A tyrosine on a helix of the target, with an isoleucine one turn away, offers a broad hydrophobic surface to an approaching protein. The target is a putative 2-hydroxy-6-oxo-6-phenylhexa-2,4-dienoate hydrolase from Desulfurella, possibly a single domain of it, and the binder is a 79-residue helical minibinder.

Target sequence: MYFVEKEEEIAGKKVFYIKQPVGEKDIIFMHGKSYTANDWLKLNDTLIGLYNLKYRFYAFDFPGFGKSKPNDIEPVDFIQAFIEYKKLDNFVLFGASMSGGFALKYAHAHPKQVRAIVAAAPAWIEKEIESFKNLNIPTLLLWGANDNKVNPKIGTRLKEVMPNATLHTFRGLSHPFYFENEVLFDQYFFDFLKSIDEK

Starting binder: SKERERDLEELKSELEEVLPMFIEQAVENYEKAVDAADAGDKAAAKYNLAKAIIFAETAVQAIDMIEDTERQIEEVRRQ

Structure prediction before any mutation:
Amino acid sequence: MYFVEKEEEIAGKKVFYIKQPVGEKDIIFMHGKSYTANDWLKLNDTLIGLYNLKYRFYAFDFPGFGKSKPNDIEPVDFIQAFIEYKKLDNFVLFGASMSGGFALKYAHAHPKQVRAIVAAAPAWIEKEIESFKNLNIPTLLLWGANDNKVNPKIGTRLKEVMPNATLHTFRGLSHPFYFENEVLFDQYFFDFLKSIDEK
Amino acid sequence: SKERERDLEELKSELEEVLPMFIEQAVENYEKAVDAADAGDKAAAKYNLAKAIIFAETAVQAIDMIEDTERQIEEVRRQ
């Protein structure tokens, strides 16, 4: 396995995360409600593409998920605690579903630390869409057209509001579209990453 | 500082742990590329060869990072 597994005390409780330490840039993968950090390891070709672009990789278990102990800390505050503990700066955030929502909220609260956002069907942000009009960080919004967990129309509204967002909706794919068709996901994901690396 | 030195030692240890795994993956994918070429499957040969190259280059980067980390540890210890 070309990742290290860590269990460390962060924000006063045990936190599990995986780290791929080789590279020049940082990307953080955040899991959705039904998953944990280790589920991202299923995206083998995606991970190889990240090595090719010289990205170090982090994925943690949110408090109360997987191997991380429960904690009363708010998820956005937990993301900040992790970032501070690992001393990360100028990183890409990838979030799916609930953590796609947390990625947008975190970047809104801490815009100087985030280089770019990839949000896969971000959840639980509908009431806050208008607040993201001031979020200028490059953002890729991705959805499966058949998503019955998070309405794809939220992506259209986000794109209309956010000044630096692009949206793609995958025909024939559903909520976990990145697991359903990694090749199509990688096409848009890596085109985006290359575009921000050129800037 | 002692905190910076501990961080550098941890990074060095992590890089050393993953380095042989990247090398192993480069070898495995080169072997797959040879098998594909023997079978006349040019597309599979290119695919596996491209993966092998990425793993090999990542291993070289890990070695460079280990050496750089070692230099930084020496600098911190002199201060």

Every structure and effect here is computed rather than measured, resting on a model's assessment of the predicted interface.

That tyrosine is target Tyr51, which initially meets Phe22 from the binder's first helix and Ile54 and Phe55 from its second. Further along, the second helix lies against target Val22 in a loop, while acidic residues of the first helix pair with target Lys6, Lys19 and Lys87. Below, residues belong to the binder unless assigned to the target. Each design is made from and compared with the working design, the best so far, which at first is the starting binder.

Design 1 combines p.Phe22Leu, p.Glu31Lys and p.Gln61Leu and is computed to be neutral. The smaller Leu22 keeps target Tyr51 but no longer reaches target Tyr2 or Gln20, and Glu17 leaves target Val4. Leu61 extends the contact with target Val22 to Gly23 and Lys54, while position 31 has no steady partner before or after. Gains and losses may cancel, and the working design stands.

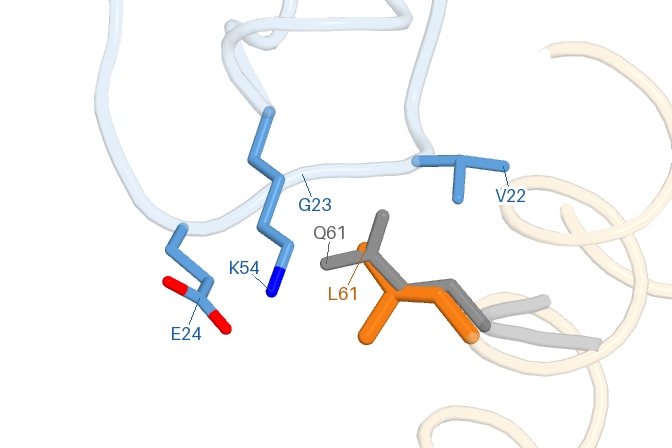
The p.Gln61Leu substitution, with the old side chain gray, the new one orange, and target Val22, Gly23, Glu24 and Lys54 blue. The close-ups each come from a single predicted structure, whose polar contacts are dashed; the text follows the consensus of the predictions, so the two can differ.

Design 2, with p.Glu14Asp, p.Phe22Leu and p.Tyr47Leu, is also computed to be neutral. Asp14, one methylene shorter than glutamate, stops packing against target Lys6 and Lys19 but preserves its salt bridges to them. Leu22 again retains only target Tyr51, and Leu47 cannot make tyrosine's hydrogen bond to target Asp45. New salt bridges, from Glu10 to target Lys86 and from Lys51 to target Asp45, may compensate. Nothing is carried forward.

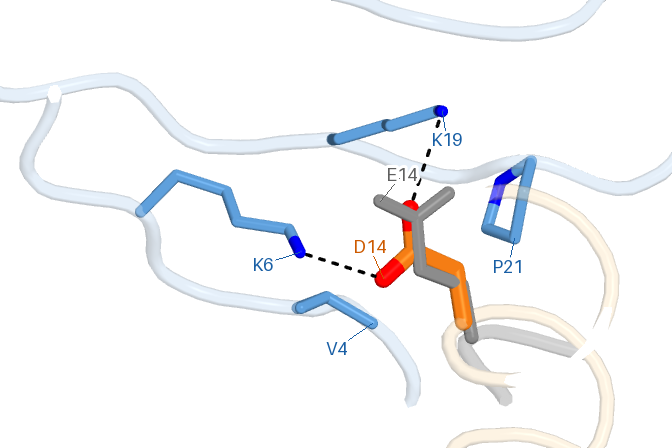
The p.Glu14Asp substitution beside target Val4, Lys6, Lys19 and Pro21.

Design 3 introduces p.Glu17Tyr, p.Phe55Ile and p.Gln61Pro, a set computed to be unfavorable and not kept. Tyr17 still rests on target Val4, but Ile55 loses the ring's contact with target Tyr2, and Ile54 parts from target Tyr51. Pro61 only grazes target Val22. Proline lacks the backbone amide hydrogen that a helix uses, so a disturbed second helix may compound the thinner packing.

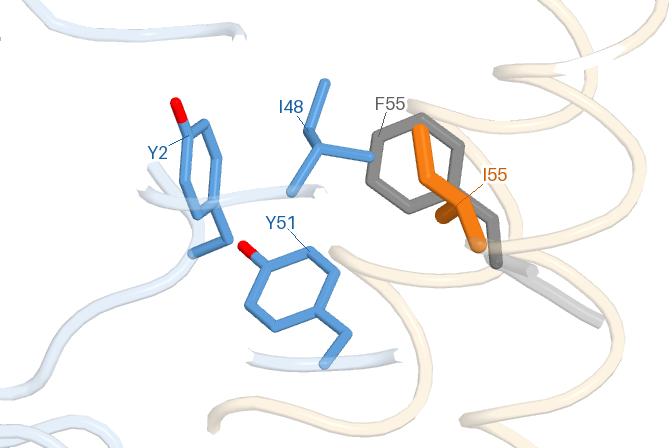
The p.Phe55Ile substitution with target Tyr2, Ile48 and Tyr51.

In design 4, p.Glu10His, p.Glu14Ala and p.Tyr47Gln are together computed to be strongly unfavorable, and are dropped. The binder cannot be placed reliably, leaving only the old contacts as evidence. Glu10 pairs with target Lys6, and Glu14 with target Lys6 and Lys19, so removing both carboxylates plausibly unmoors the first helix from the target's strands. The change at Tyr47 may also contribute.

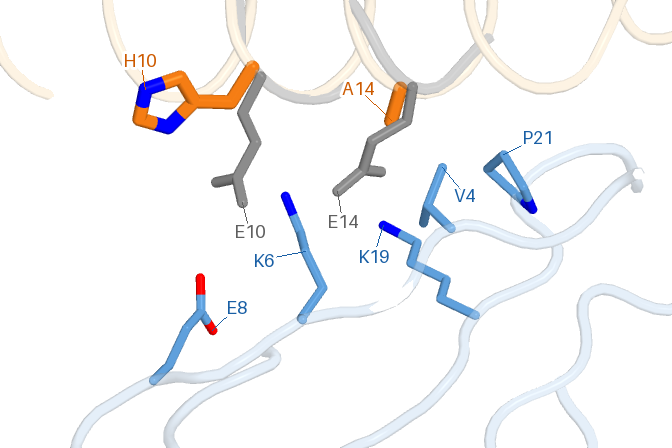
The p.Glu14Ala and p.Glu10His substitutions, laid onto the earlier pose, with target Val4, Lys6, Glu8, Lys19 and Pro21.

Design 5 combines p.Lys12Leu, p.Glu14Asp and p.Gln61Leu and is computed to be favorable. Asp14 retains the salt bridges to target Lys6 and Lys19, Glu10 gains one to target Lys86, and Leu61 spreads across target Val22, Gly23 and Lys54. Position 12 makes no steady contact as either residue. Asp14 and Leu61 each appeared earlier in neutral designs, so the gain could reflect their pairing, the retention of Phe22 or an indirect effect of Leu12. All three substitutions enter the working design.

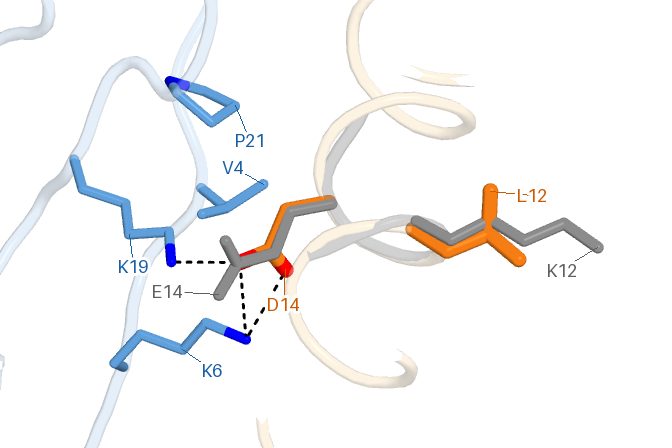
The p.Glu14Asp and p.Lys12Leu substitutions, shown with target Val4, Lys6, Lys19 and Pro21.

Design 6 carries p.Asp14Val, p.Phe22Asn and p.Gln25Ser and is computed to be unfavorable. The binder sits differently, with uncharged Val14 merely brushing target Phe3 and Val4. Asn22 trades broad packing on target Tyr2, Gln20, Val22 and Tyr51 for a hydrogen bond to target Tyr2, which Ser25 no longer reaches. That bond seems a poor exchange for the lost salt bridges and nonpolar surface. The working design is unchanged.

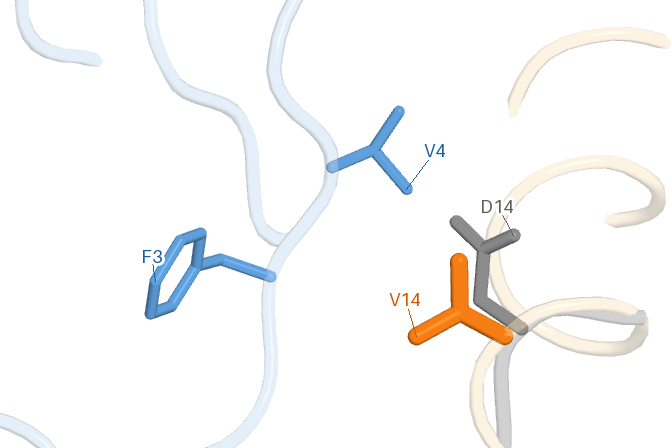
The p.Asp14Val substitution near target Phe3 and Val4, with the old binder laid onto the new pose.

For design 7, the effect of p.Lys51Arg, p.Ile54Val and p.Asp64Ala is computed to be neutral. Arg51 forms a salt bridge with target Asp45 and lies against target Ile48, and Met21 gains contact with target Met1. Val54 keeps isoleucine's partners, target Ile48, Tyr51 and Asn52, while position 64 remains without one. Added contacts evidently need not improve a design, and none of the substitutions is retained.

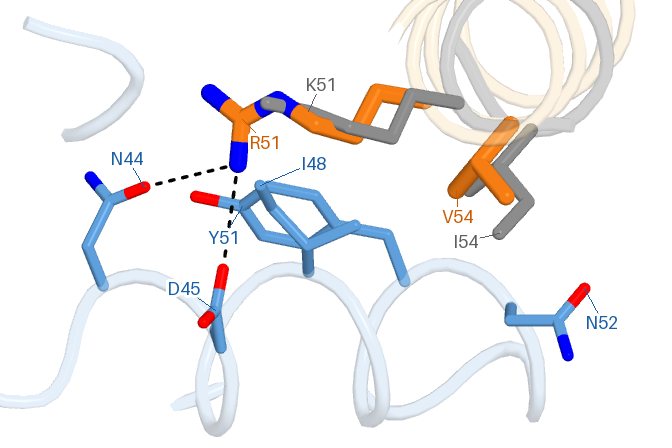
The p.Ile54Val and p.Lys51Arg substitutions with target Asn44, Asp45, Ile48, Tyr51 and Asn52.

Design 8 brings p.Asp14Phe, p.Glu17Gly and p.Phe22Tyr, and is computed to be strongly unfavorable. In an altered pose, Phe14 and Tyr22 both settle on target Tyr2, and Gly17 loses target Val4. As in design 6, losing the salt bridges at position 14 accompanies a repositioned binder, although position 22 changes both times and flexible glycine may also weaken the helix. The set is discarded.

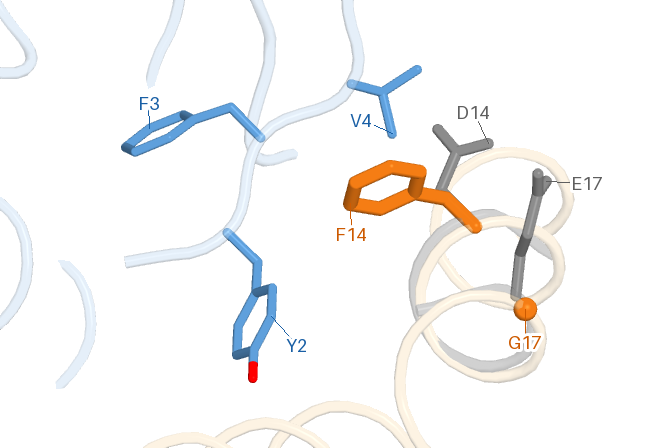
The p.Asp14Phe and p.Glu17Gly substitutions with target Tyr2, Phe3 and Val4, the old binder laid onto the new pose.

Design 9 brings p.Phe22Leu, p.Ile54Val and p.Thr58Ala, and is computed to be favorable. Leu22 keeps only target Tyr51, Val54 holds target Ile48 and Tyr51, and Ala58 switches from target Val22 to target Tyr51. Met21 gains target Met1, although Gln25 loses its hydrogen bond to target Tyr2 and Leu61 leaves target Gly23 and Lys54. Smaller nonpolar side chains may accommodate the Tyr51 ring of the target better. Only Ala58 is previously untried, but it is not tested alone. This becomes the working design.

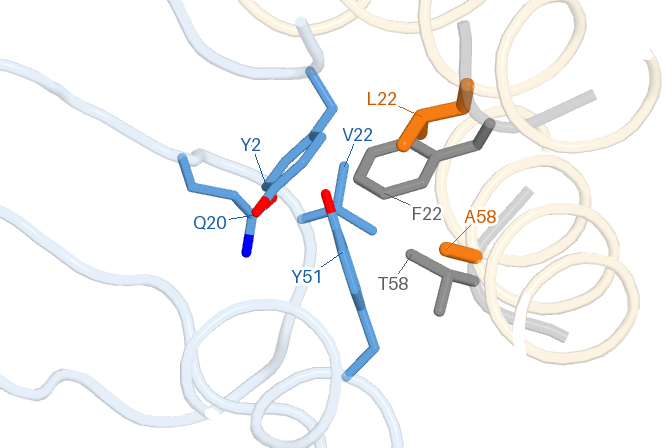
The p.Phe22Leu and p.Thr58Ala substitutions with target Tyr2, Gln20, Val22 and Tyr51.

Design 10, with p.Glu10Leu, p.Gln25Met and p.Ala62Ile, is computed to be strongly unfavorable and is set aside. No dependable pose emerges. Leucine cannot replace the salt bridges from Glu10 to target Lys6 and Lys86, and branched isoleucine may crowd target Val22 where alanine fits. Gln25 has only glancing contact with target Met1 and Tyr2 to lose.

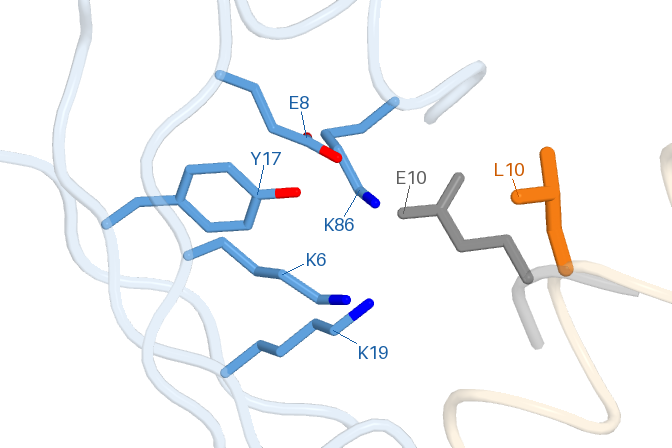
The p.Glu10Leu substitution with target Lys6, Glu8, Tyr17, Lys19 and Lys86.

In design 11, the combination of p.Glu10Arg, p.Lys51His and p.Val54Leu is computed to be unfavorable. Arg10 reverses the charge facing target Lys6 and Lys86 and only skims target Tyr85. His51 rests on target Ile48, but Leu54 abandons target Ile48 and Tyr51 for target Asn52. Either charge repulsion or poorer hydrophobic fit could be responsible, and the working design stays.

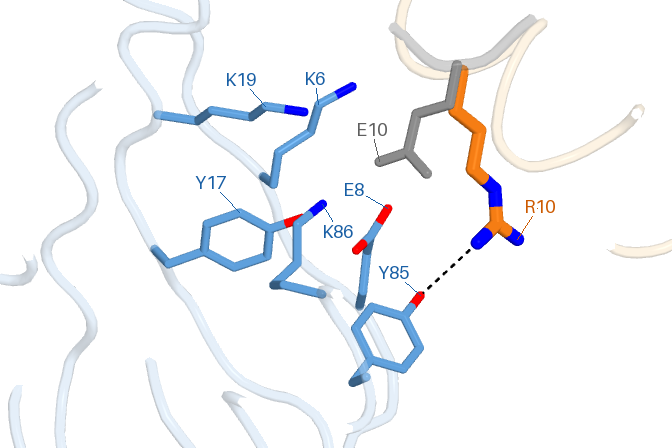
The p.Glu10Arg substitution with target Lys6, Glu8, Tyr17, Lys19, Tyr85 and Lys86.

Design 12 introduces p.Asp7Thr, p.Leu15Val and p.Ala62Glu, which together are computed to be strongly unfavorable. The binder's placement is too uncertain to assign new contacts. Thr7 lacks the charge that pairs with target Lys87, Val15 offers less surface to target Pro21 and Val22, and Glu62 would press a carboxylate against that same nonpolar valine. Like design 10, this rejected set suggests, without proving, that position 62 has little spare room.

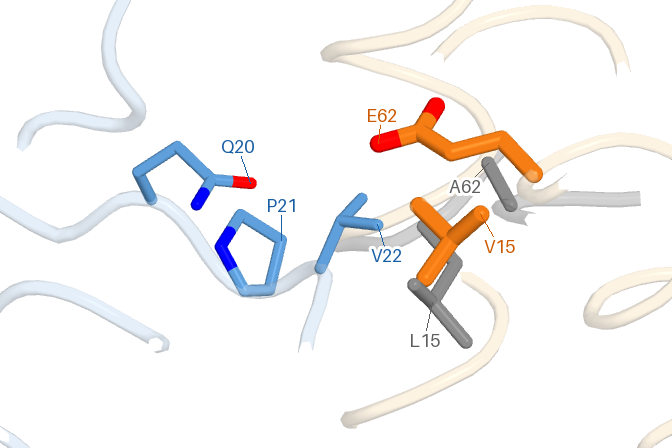
The p.Ala62Glu and p.Leu15Val substitutions beside target Gln20, Pro21 and Val22.

Design 13 combines p.Glu10Thr, p.Met21Val and p.Phe55Leu and is computed to be unfavorable. Thr10 forfeits the salt bridges, Val21 loses target Met1, and Val18 loses target Phe3. Leu55 reaches target Tyr51 but not target Tyr2 or Ile48, suggesting that an aliphatic chain cannot span the surface that phenylalanine covers. Gains elsewhere, including a salt bridge from Lys51 to target Asp45, do not make up the difference, and nothing is kept.

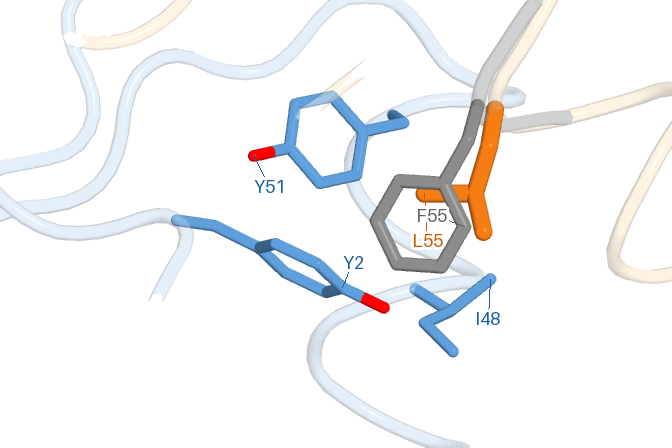
The p.Phe55Leu substitution with target Tyr2, Ile48 and Tyr51.

Design 14 carries p.Glu17Gln, p.Leu22Arg and p.Phe55His, and the result is computed to be strongly unfavorable. Gln17 stays on target Val4. Arg22 hydrogen-bonds to target Gln20, but both it and His55 lie against target Tyr2 and let go of target Tyr51, which Leu61 now touches. Ala62 and Met65 lose target Val22 and Gly23, respectively. Polar side chains probably suit this hydrophobic center poorly, and the working design is retained.

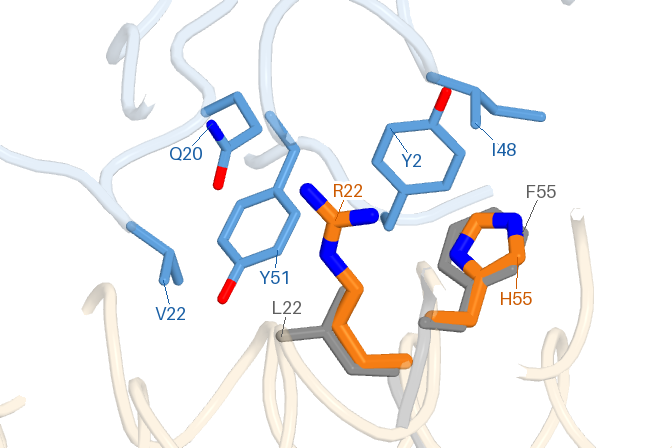
The p.Phe55His and p.Leu22Arg substitutions with target Tyr2, Gln20, Val22, Ile48 and Tyr51.

Design 15, comprising p.Asp14Glu, p.Tyr47Leu and p.Ala58Thr, is computed to be unfavorable and is not adopted. Glu14 keeps its salt bridges and Thr58 touches target Val22 and Tyr51, but Glu10 loses target Lys86. Leu47 gives up target Asp45, which Lys51 picks up, and Val54 regains target Asn52. These mixed changes do not clearly explain the result, though it is consistent with a preference for the shorter Asp14 or Ala58.

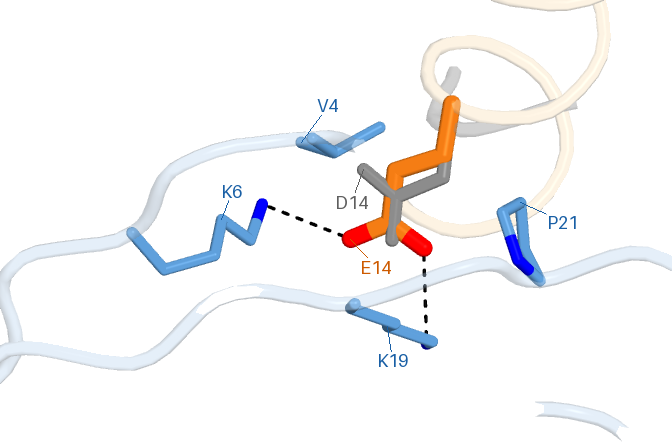
The p.Asp14Glu substitution beside target Val4, Lys6, Lys19 and Pro21.

Design 16 introduces p.Glu10Asp, p.Ala44Gly and p.Ala45Gly and is computed to be neutral, leaving the working design in place. Positions 44 and 45 have no steady target partner either way. Asp10 loses the salt bridges to target Lys6 and Lys86 at no evident cost, so negative charge in this region may matter more than those particular pairings.

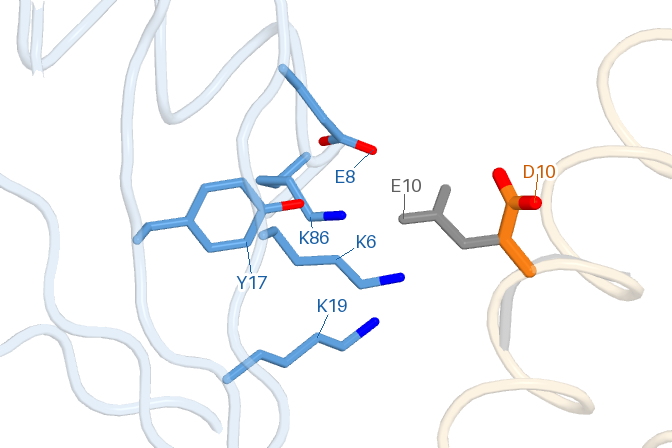
The p.Glu10Asp substitution with target Lys6, Glu8, Tyr17, Lys19 and Lys86.

The best design overall is design 9, which differs from the start by p.Lys12Leu, p.Glu14Asp, p.Phe22Leu, p.Ile54Val, p.Thr58Ala and p.Gln61Leu. It is computed to be favorable relative to the starting binder, and its interface is predicted with confidence.

Final binder: SKERERDLEELLSDLEEVLPMLIEQAVENYEKAVDAADAGDKAAAKYNLAKAIVFAEAAVLAIDMIEDTERQIEEVRRQ

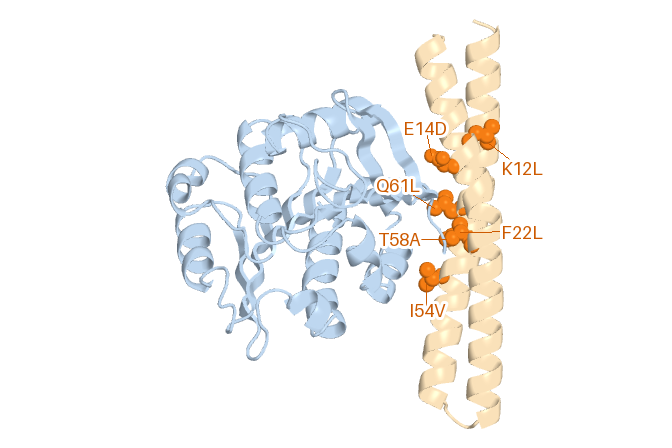
The whole final complex, with the target pale blue, the binder pale orange and side chains that differ from the start as orange spheres.

Because substitutions always come in groups, preferences at single positions remain inferences. The predictions favor a nonpolar cradle for target Tyr51, made of compact Leu22, Val54 and Ala58, with aromatic Phe55 also spanning target Tyr2 and Ile48. Against the target loop around Val22 they favor leucines at positions 15 and 61 and a small alanine at 62, while Val18 and Met21 cover the target's amino terminus.

They also favor an acidic stripe on the first helix: above all a carboxylate at position 14 for target Lys6 and Lys19, supported by an acid at 10, with Glu3 and Asp7 facing target Lys87. They disfavor designs that remove these charges, put polar residues at 22 or 55, replace the ring at 55 with an aliphatic chain, enlarge 62 or place proline at 61. A salt bridge from position 51 to target Asp45 forms readily but never accompanies a predicted improvement.